The starting design was a 119-residue nanobody (VHH) directed at a DUF1488 family protein from Burkholderia.

Target sequence: MTKTSWEPAMSQGIEFVRKWDTTGDAVRFRVRVDGQDHDGRISHTALIFVSGQNPQTIDYGKAFSENLQKILEIVDWVIRRGAINPDGFWISERDVRRRP

Starting nanobody: QVQLVESGGGLVQAGGTLKLSCAASGSIDYILWSAWYRQAPGKQRELVASIDGDGNTEYADSVKGRFTISKDNAENTLYLRMNSLKPEDTAVYYCKARIFSNYVIRSYWGQGTQVTVSS

A model of the two together, with the target as the first chain:
């Protein structure tokens, strides 16, 4: 058995810091992972999938807030897989579907 | 803010059975994942069994078929039933839980409980 095959890689802690009002197709937000701040975006299509809400009536800010536990889990997984760049990280619908 | 306390360890003869418990207390909205680890003297801590929020379980090959992880969501308690114990199962057993509360996800460890299996 190796630690990387079935033992999930996990931060010691992840904390939601804030979100911003957005333009375009995503919600922007900041998290703190093991004391380090990371800025990211989650696409509106990812929020539709996470929330299960109707795309025609969804309030994306509310969907983000109501699903914060799930979003933080996805962020933790995305960041630890090394999907980091100078402009921040991105959570797409594909990322939500692929999370183990 | 959250405290994990293990119990149920002790001395048992090979072939015997023990049931470990890990009670979580404090500010808990949701337990995302929890697990039992063990560490024998001079060895690295190893993941023994895990259970996620949906009830999906995973086991180390060395314990499959002998150990069963379970949880009681109402009591925030994690269990490990250990059957057919062998001397090589001797270790300090630790529980770990990853908990969401108050905009924070954080992992917590218990202090451990000793399991000793005599031949």
């Amino acid at each position: 058995m190796t630690k990387t095959s079935w033992e999930p890689a996990m931060s010691q802690g992840i904390e939601f810091v804030r979100k911003w009002d957005t333009t375009g197709d995503a919600v922007r937000f900041r998290v703190r992972v093991d004391g380090q701040d990371h800025d990211g975006r989650i696409s509106h299509t990812a929020l539709i999938f996470v929330s299960g809400q109707n795309p025609q009536t969804i309030d994306y800010g509310k969907a983000f807030s109501e699903n914060l536990q799930k979003i933080l889990e996805i962020v933790d997984w995305v960041i630890r897989r090394g999907a980091i760049n100078p402009d921040g990280f991105w959570i797409s619908e594909r990322d939500v579907r692929r999370r183990p | 803010q959250v405290q994990l306390v293990e119990s149920g360890g002790g001395l048992v003869q090979a072939g015997g059975t023990l049931k470990l418990s890990c009670a979580a207390s404090g500010s808990i909205d949701y337990i995302l994942w929890s697990a039992w680890y063990r560490q024998a003297p001079g060895k690295q801590r190893e993941l023994v069994a895990s259970i996620d929020g949906d009830g999906n379980t995973e086991y180390a090959d060395s314990v499959k078929g002998r150990f069963t992880i379970s949880k009681d969501n109402a009591e925030n308690t994690l269990y490990l039933r250990m059957n057919s114990l062998k001397p090589e199962d001797t270790a300090v057993y630790y529980c770990k839980a990853r908990i969401f509360s108050n905009y924070v996800i954080r992992s917590y460890w218990g202090q451990g409980t000793q399991v000793t299996v005599s031949s």

Residues are numbered sequentially along each chain, without an antibody numbering scheme. All structures and effects on binding described here were computed, and none was measured.

The nanobody's CDR3 ran alongside a target strand, with Y103, I105 and S107 hydrogen-bonded backbone to backbone with target F16, I14 and Q12, respectively. Its R98 reached from M10 and S11 in the target's N-terminal loop to D76 on a helix. Binder Y30, L32 and F100 rested against that helix around Q69, while W33, Y37, L47 and E58 met the loop between target W6 and M10. Each variant was made from, and compared with, the best design up to that point, called the reference.

S107N, in CDR3, gave a large predicted gain. Serine had bonded to target Q12 through the main chain. Asparagine kept that bond and added a hydrogen bond to the backbone of target S11, probably because its longer amide side chain could reach a group that serine could not. This variant became the reference.

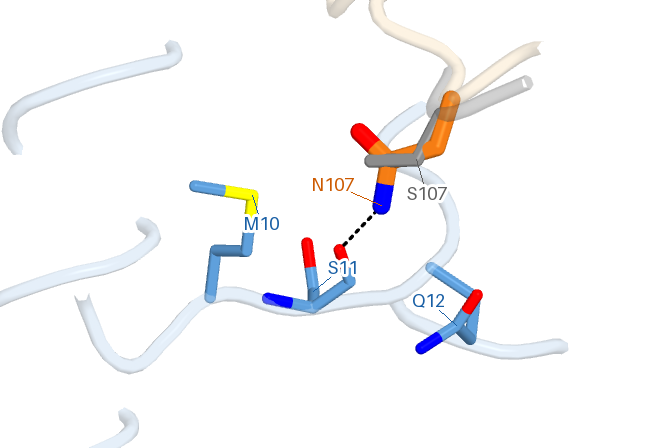
S107N beside target M10, S11 and Q12, with the old side chain in gray, the new one in orange and target residues in blue. Each close-up shows one of several predicted models, with close polar atoms joined by dashes; some don't hold up in repeat predictions, and the text doesn't count them.

L32N with R98I was strongly disfavored by the calculation, and no reliable binding arrangement emerged. In the reference, L32 of CDR1 lay against target Q69 and E73, while R98 of CDR3 contacted M10, hydrogen-bonded to S11 and formed a salt bridge with D76. Isoleucine cannot supply those polar interactions, and asparagine offers less nonpolar surface than leucine, so either edit could have been responsible.

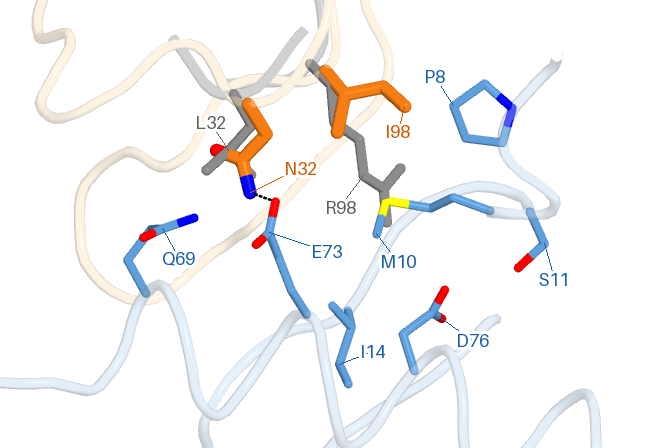
R98I and L32N with target M10, S11, Q69, E73 and D76.

E58N with Y103I was predicted to improve binding. In CDR2, N58 lay against target W6 as the glutamate had, and I103 retained the tyrosine's backbone bond to target F16 and its packing with F16 and L68. Removing a charge beside tryptophan, or fitting a compact aliphatic group against nonpolar neighbors, may have helped, but the unchanged contacts did not settle the cause. Both edits were carried forward.

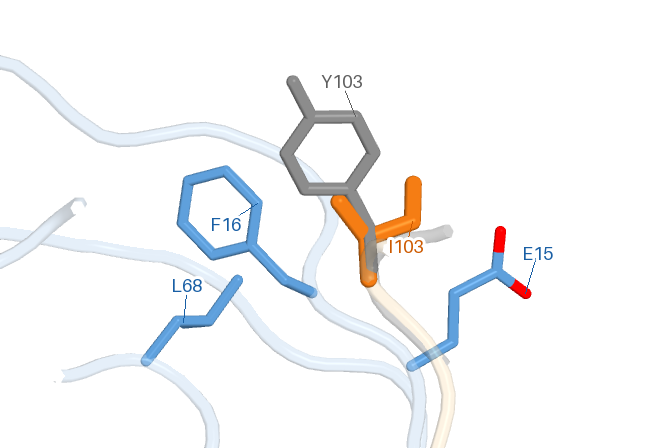
Y103I with target E15, F16 and L68.

Predicted affinity fell with the reversion N107S. Serine still bonded to target Q12 but lost the asparagine's packing against it and the hydrogen bond to the S11 backbone. Added contact between binder I105 and target E73 did not compensate. The result again pointed to the value of the amide, and N107 stayed.

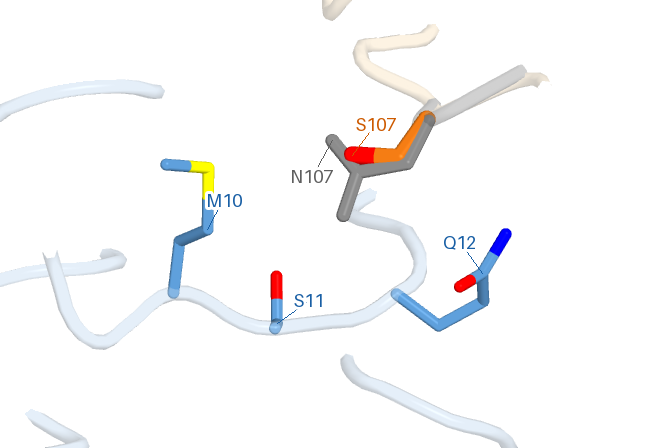
N107S with target M10, S11 and Q12.

The variant carrying I103L and R106S was expected to be a weaker binder. Leucine preserved the backbone bond to target F16 and the packing with F16 and L68, and position 106 only grazed target Q12 and G13 with either side chain. The contacts offered no explanation, although leucine's lower preference for an extended backbone might have mattered. Neither edit was kept.

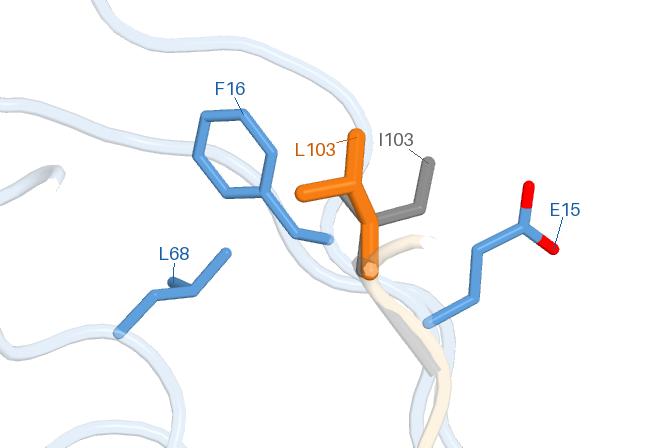
I103L with target E15, F16 and L68.

I103R left predicted affinity essentially unchanged. Arginine maintained the backbone bond and packing with target F16, gave up contact with L68 and gained a hydrogen bond to the backbone of V17. The new polar contact may have offset the lost packing, suggesting that this position did not strictly need a hydrophobic residue. The reference retained I103.

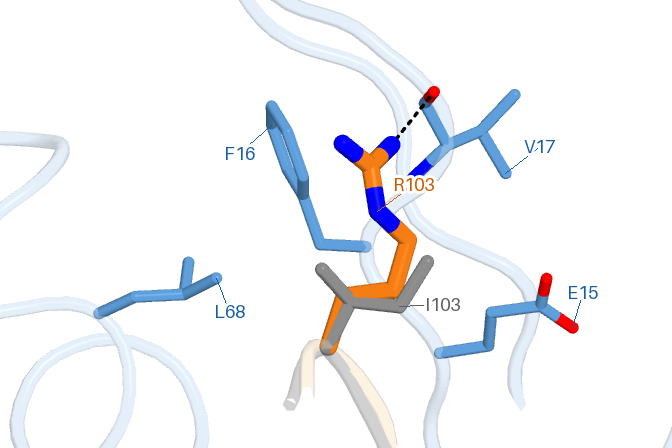
I103R with target E15, F16, V17 and L68.

Combining Y59K, F100N and I103E produced a large predicted loss, with no dependable model of the complex. Binder Y59 had only brushed target W6, whereas F100 had covered Q69 and L72, and I103 had rested on F16 and L68. The edits removed nonpolar surface from both CDR3 sites and may have brought a negative charge near target E15. Their separate contributions could not be resolved.

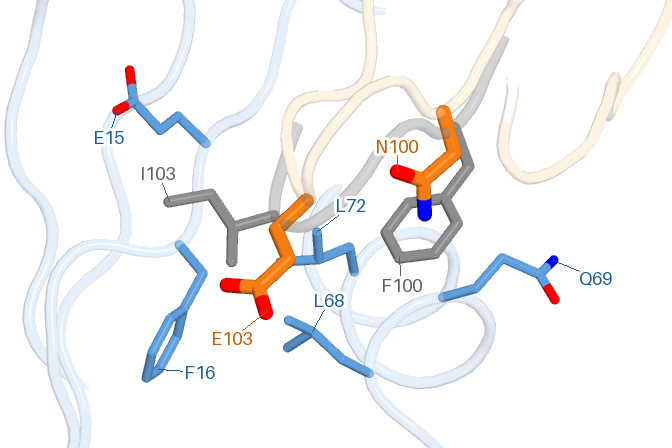
I103E and F100N, laid onto the reference pose, with target E15, F16, L68, Q69 and L72.

R98W with F100N was likewise predicted to impair binding severely, and the nanobody could not be placed with confidence. Tryptophan is bulky and uncharged, so it could not reproduce the salt bridge from R98 to target D76 and was unlikely to preserve the bonds to S11. Asparagine again removed the ring that had lain on target Q69 and L72. Each position had now been changed in other heavily disfavored variants, but never alone.

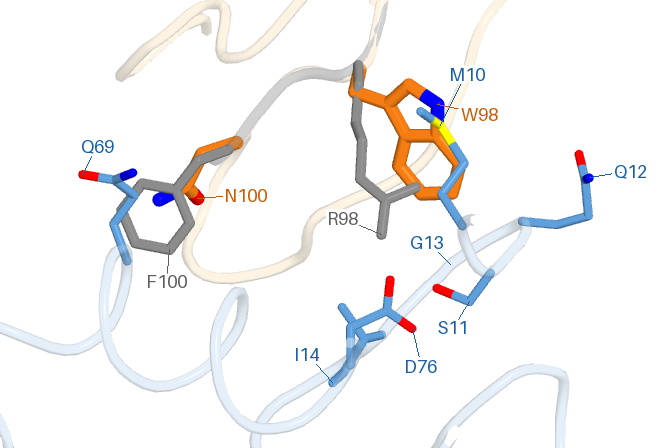
R98W and F100N, laid onto the reference pose, with target M10, S11, Q69 and D76.

The calculation was about neutral toward Y59I with R106N. Position 59 remained in marginal contact with target W6. N106 skimmed target Q12 and G13, as arginine had, and also I14, while binder I105 lost its packing on I14. Both edited positions appeared peripheral enough to accept these substitutions, and the reference was unchanged.

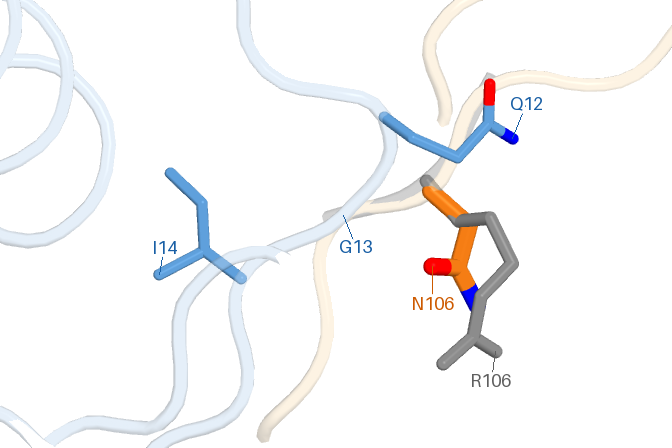
R106N with target Q12, G13 and I14.

With I105P, predicted affinity fell sharply and no credible pose remained. I105 had paired with the backbone of target I14 while its side chain lay against I14 and L72. Proline lacks an amide hydrogen and restricts the main chain, so it probably disrupted the strand pairing as well as the hydrophobic fit.

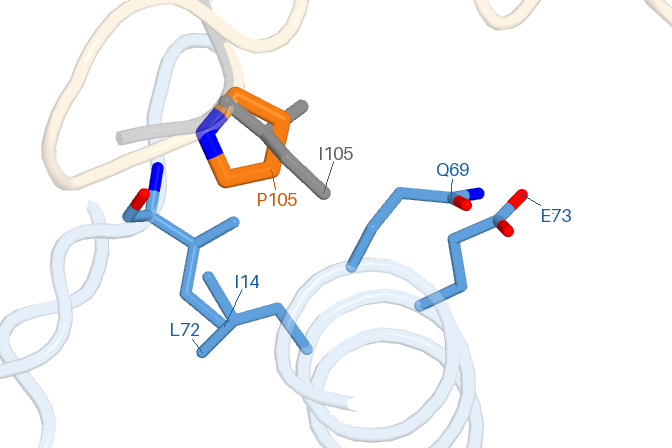
I105P, laid onto the reference pose, with target I14, Q69, L72 and E73.

Y30K, F100Y and N102S together were favored by the calculation. K30 made only slight contact with target Q69, where the tyrosine had packed. Y100 stayed on Q69 but no longer packed against target L72, and S102, like the asparagine before it, scarcely reached target L68. These reduced contacts did not explain the gain. A positive charge near acidic target E73, or a more polar ring beside Q69, could have contributed, but no edit was isolated. All three entered the reference.

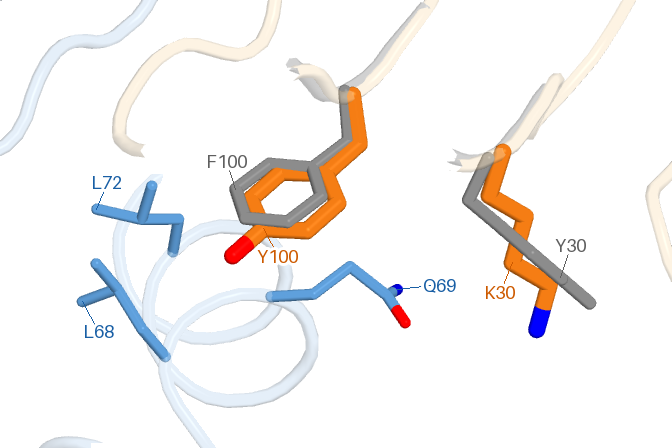
F100Y and Y30K with target L68, Q69 and L72.

L32F with S102T led to a large predicted loss. Phenylalanine contacted target Q69 and E73 just as leucine had, threonine remained at the fringe of target L68, and binder S50 gained contact with target W6. None of this accounted for the size of the effect. The larger ring may have fitted poorly against the helix, although a role for threonine could not be excluded.

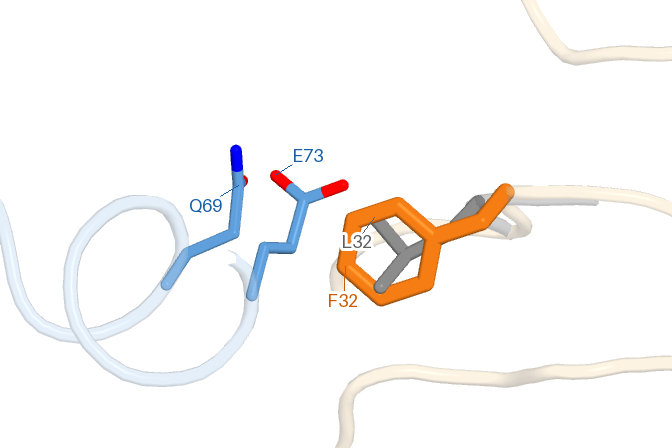
L32F with target Q69 and E73.

Y59P with V104A was predicted to impair binding. Proline lost the faint contact with target W6, while alanine still met target E15 with a smaller side chain. Elsewhere, binder L32, L47 and N58 lost packing on target Q69, E7 and W6, respectively, and binder R98 came close to the like-charged target R80. Binder K30 gained packing on Q69 and a salt bridge to E73. Both substitutions are less suited to strand geometry, which might explain such scattered changes.

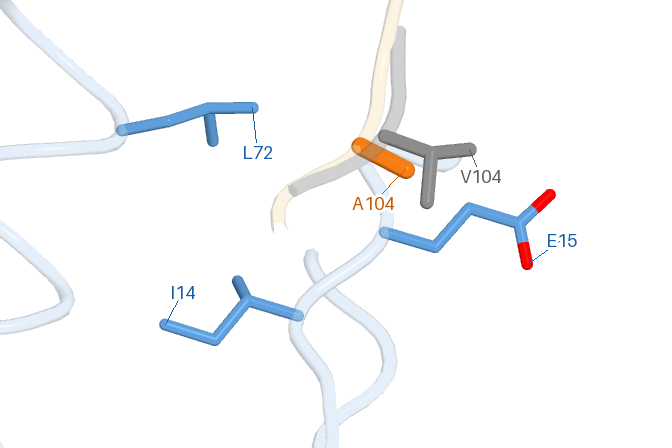
V104A with target I14, E15 and L72.

W33L, in CDR1, was disfavored by the calculation. Tryptophan had lain across target P8 and M10, whereas leucine contacted W6 and the pose shifted. Binder Y37 lost its hydrogen bond to target E7, L47 left W6, and L32 left Q69. New contacts from binder A35 to W6, and from K30 to Q69 and E73, did not make up the difference. The broad indole ring probably helped hold the target's N-terminal loop in position.

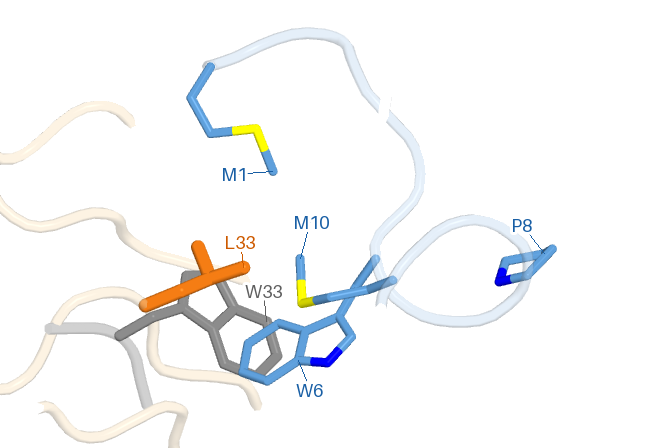
W33L with target M1, W6, P8 and M10.

Predicted affinity also fell with N58I. Isoleucine packed against target W6, as asparagine had, so extra hydrophobicity brought no evident benefit. Farther away, binder L32 lost packing on target Q69 and N107 on Q12, while K30 formed a salt bridge with E73 and Y100 contacted L72. The branched side chain may have altered the seating slightly, but the local contacts did not reveal a cause.

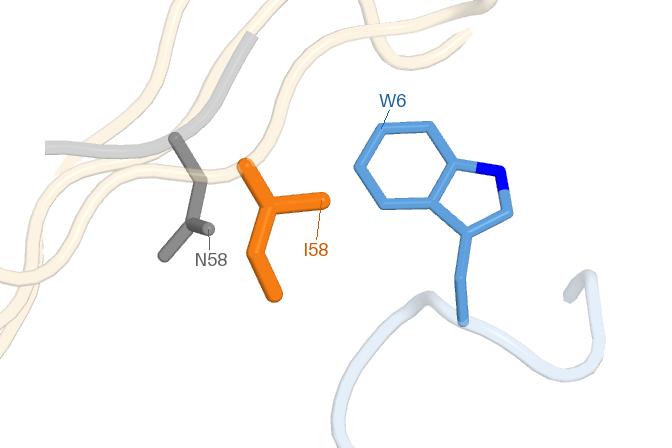
N58I with target W6.

L32I with V104T was expected to bind more weakly than the reference. Leucine had packed on target Q69 and E73, whereas isoleucine, which branches closer to the backbone, made only glancing contact with E73. Threonine preserved the valine's contact with target E15. Reduced coverage of the helix was the more visible change, though the polar substitution at 104 may also have contributed.

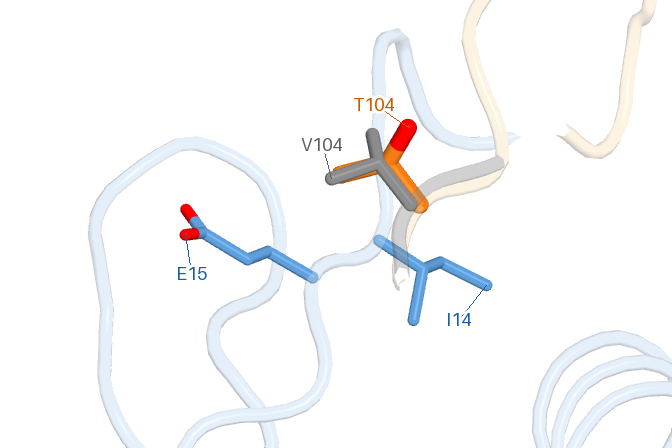
V104T with target I14 and E15.

L32R with Y100K gave a large predicted loss and no trustworthy pose. Both original side chains had rested on target Q69, and L32 also on E73. Long, flexible, positively charged residues probably replaced this packing poorly, despite the acidic E73 nearby. The effect could not be assigned to either edit, and neither was kept.

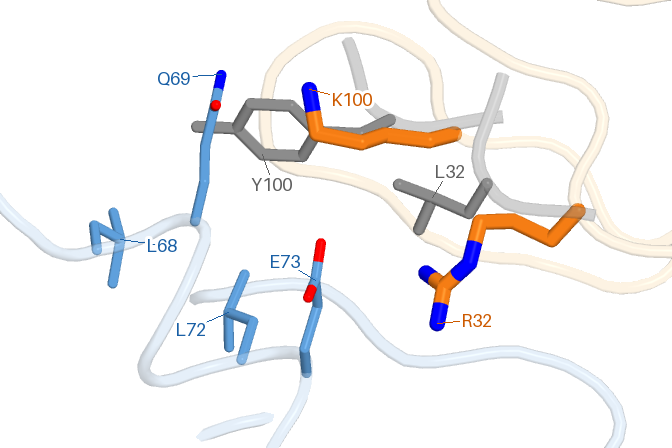
L32R and Y100K with target L68, Q69, L72 and E73.

The best design overall carried Y30K, E58N, F100Y, N102S, Y103I and S107N. It had a confidently modeled interface and a large predicted gain over the start.

Final nanobody: QVQLVESGGGLVQAGGTLKLSCAASGSIDKILWSAWYRQAPGKQRELVASIDGDGNTNYADSVKGRFTISKDNAENTLYLRMNSLKPEDTAVYYCKARIYSSIVIRNYWGQGTQVTVSS

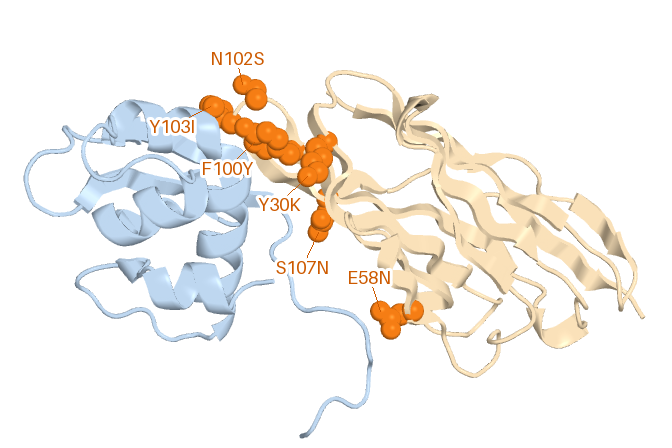
The final complex, with the target in pale blue, the binder in pale orange and side chains that differ from the start as orange spheres.

For this target, the predictions favored a CDR3 that paired with the backbone of target Q12, I14 and F16 through binder positions 107, 105 and 103. Asparagine was preferred to serine at 107, where it also bonded to target S11. Isoleucine at 105 supplied packing against target I14 and L72, and position 103 accepted isoleucine or arginine about equally. Along the target's N-terminal loop, the calculation favored the large ring of binder W33 over P8 and M10, and asparagine over isoleucine at 58 beside W6, with framework Y37 and L47 meeting E7.

The favored designs also kept binder R98 between target S11 and D76, L32 and an aromatic residue at 100 against the helix at Q69, and V104 beside E15. Support for these was less direct, because they were changed only in combination. The predictions argued against proline at 105 and leucine at 33 and, more tentatively, against removing the charge at 98, reshaping L32, or placing a nonaromatic polar residue at 100.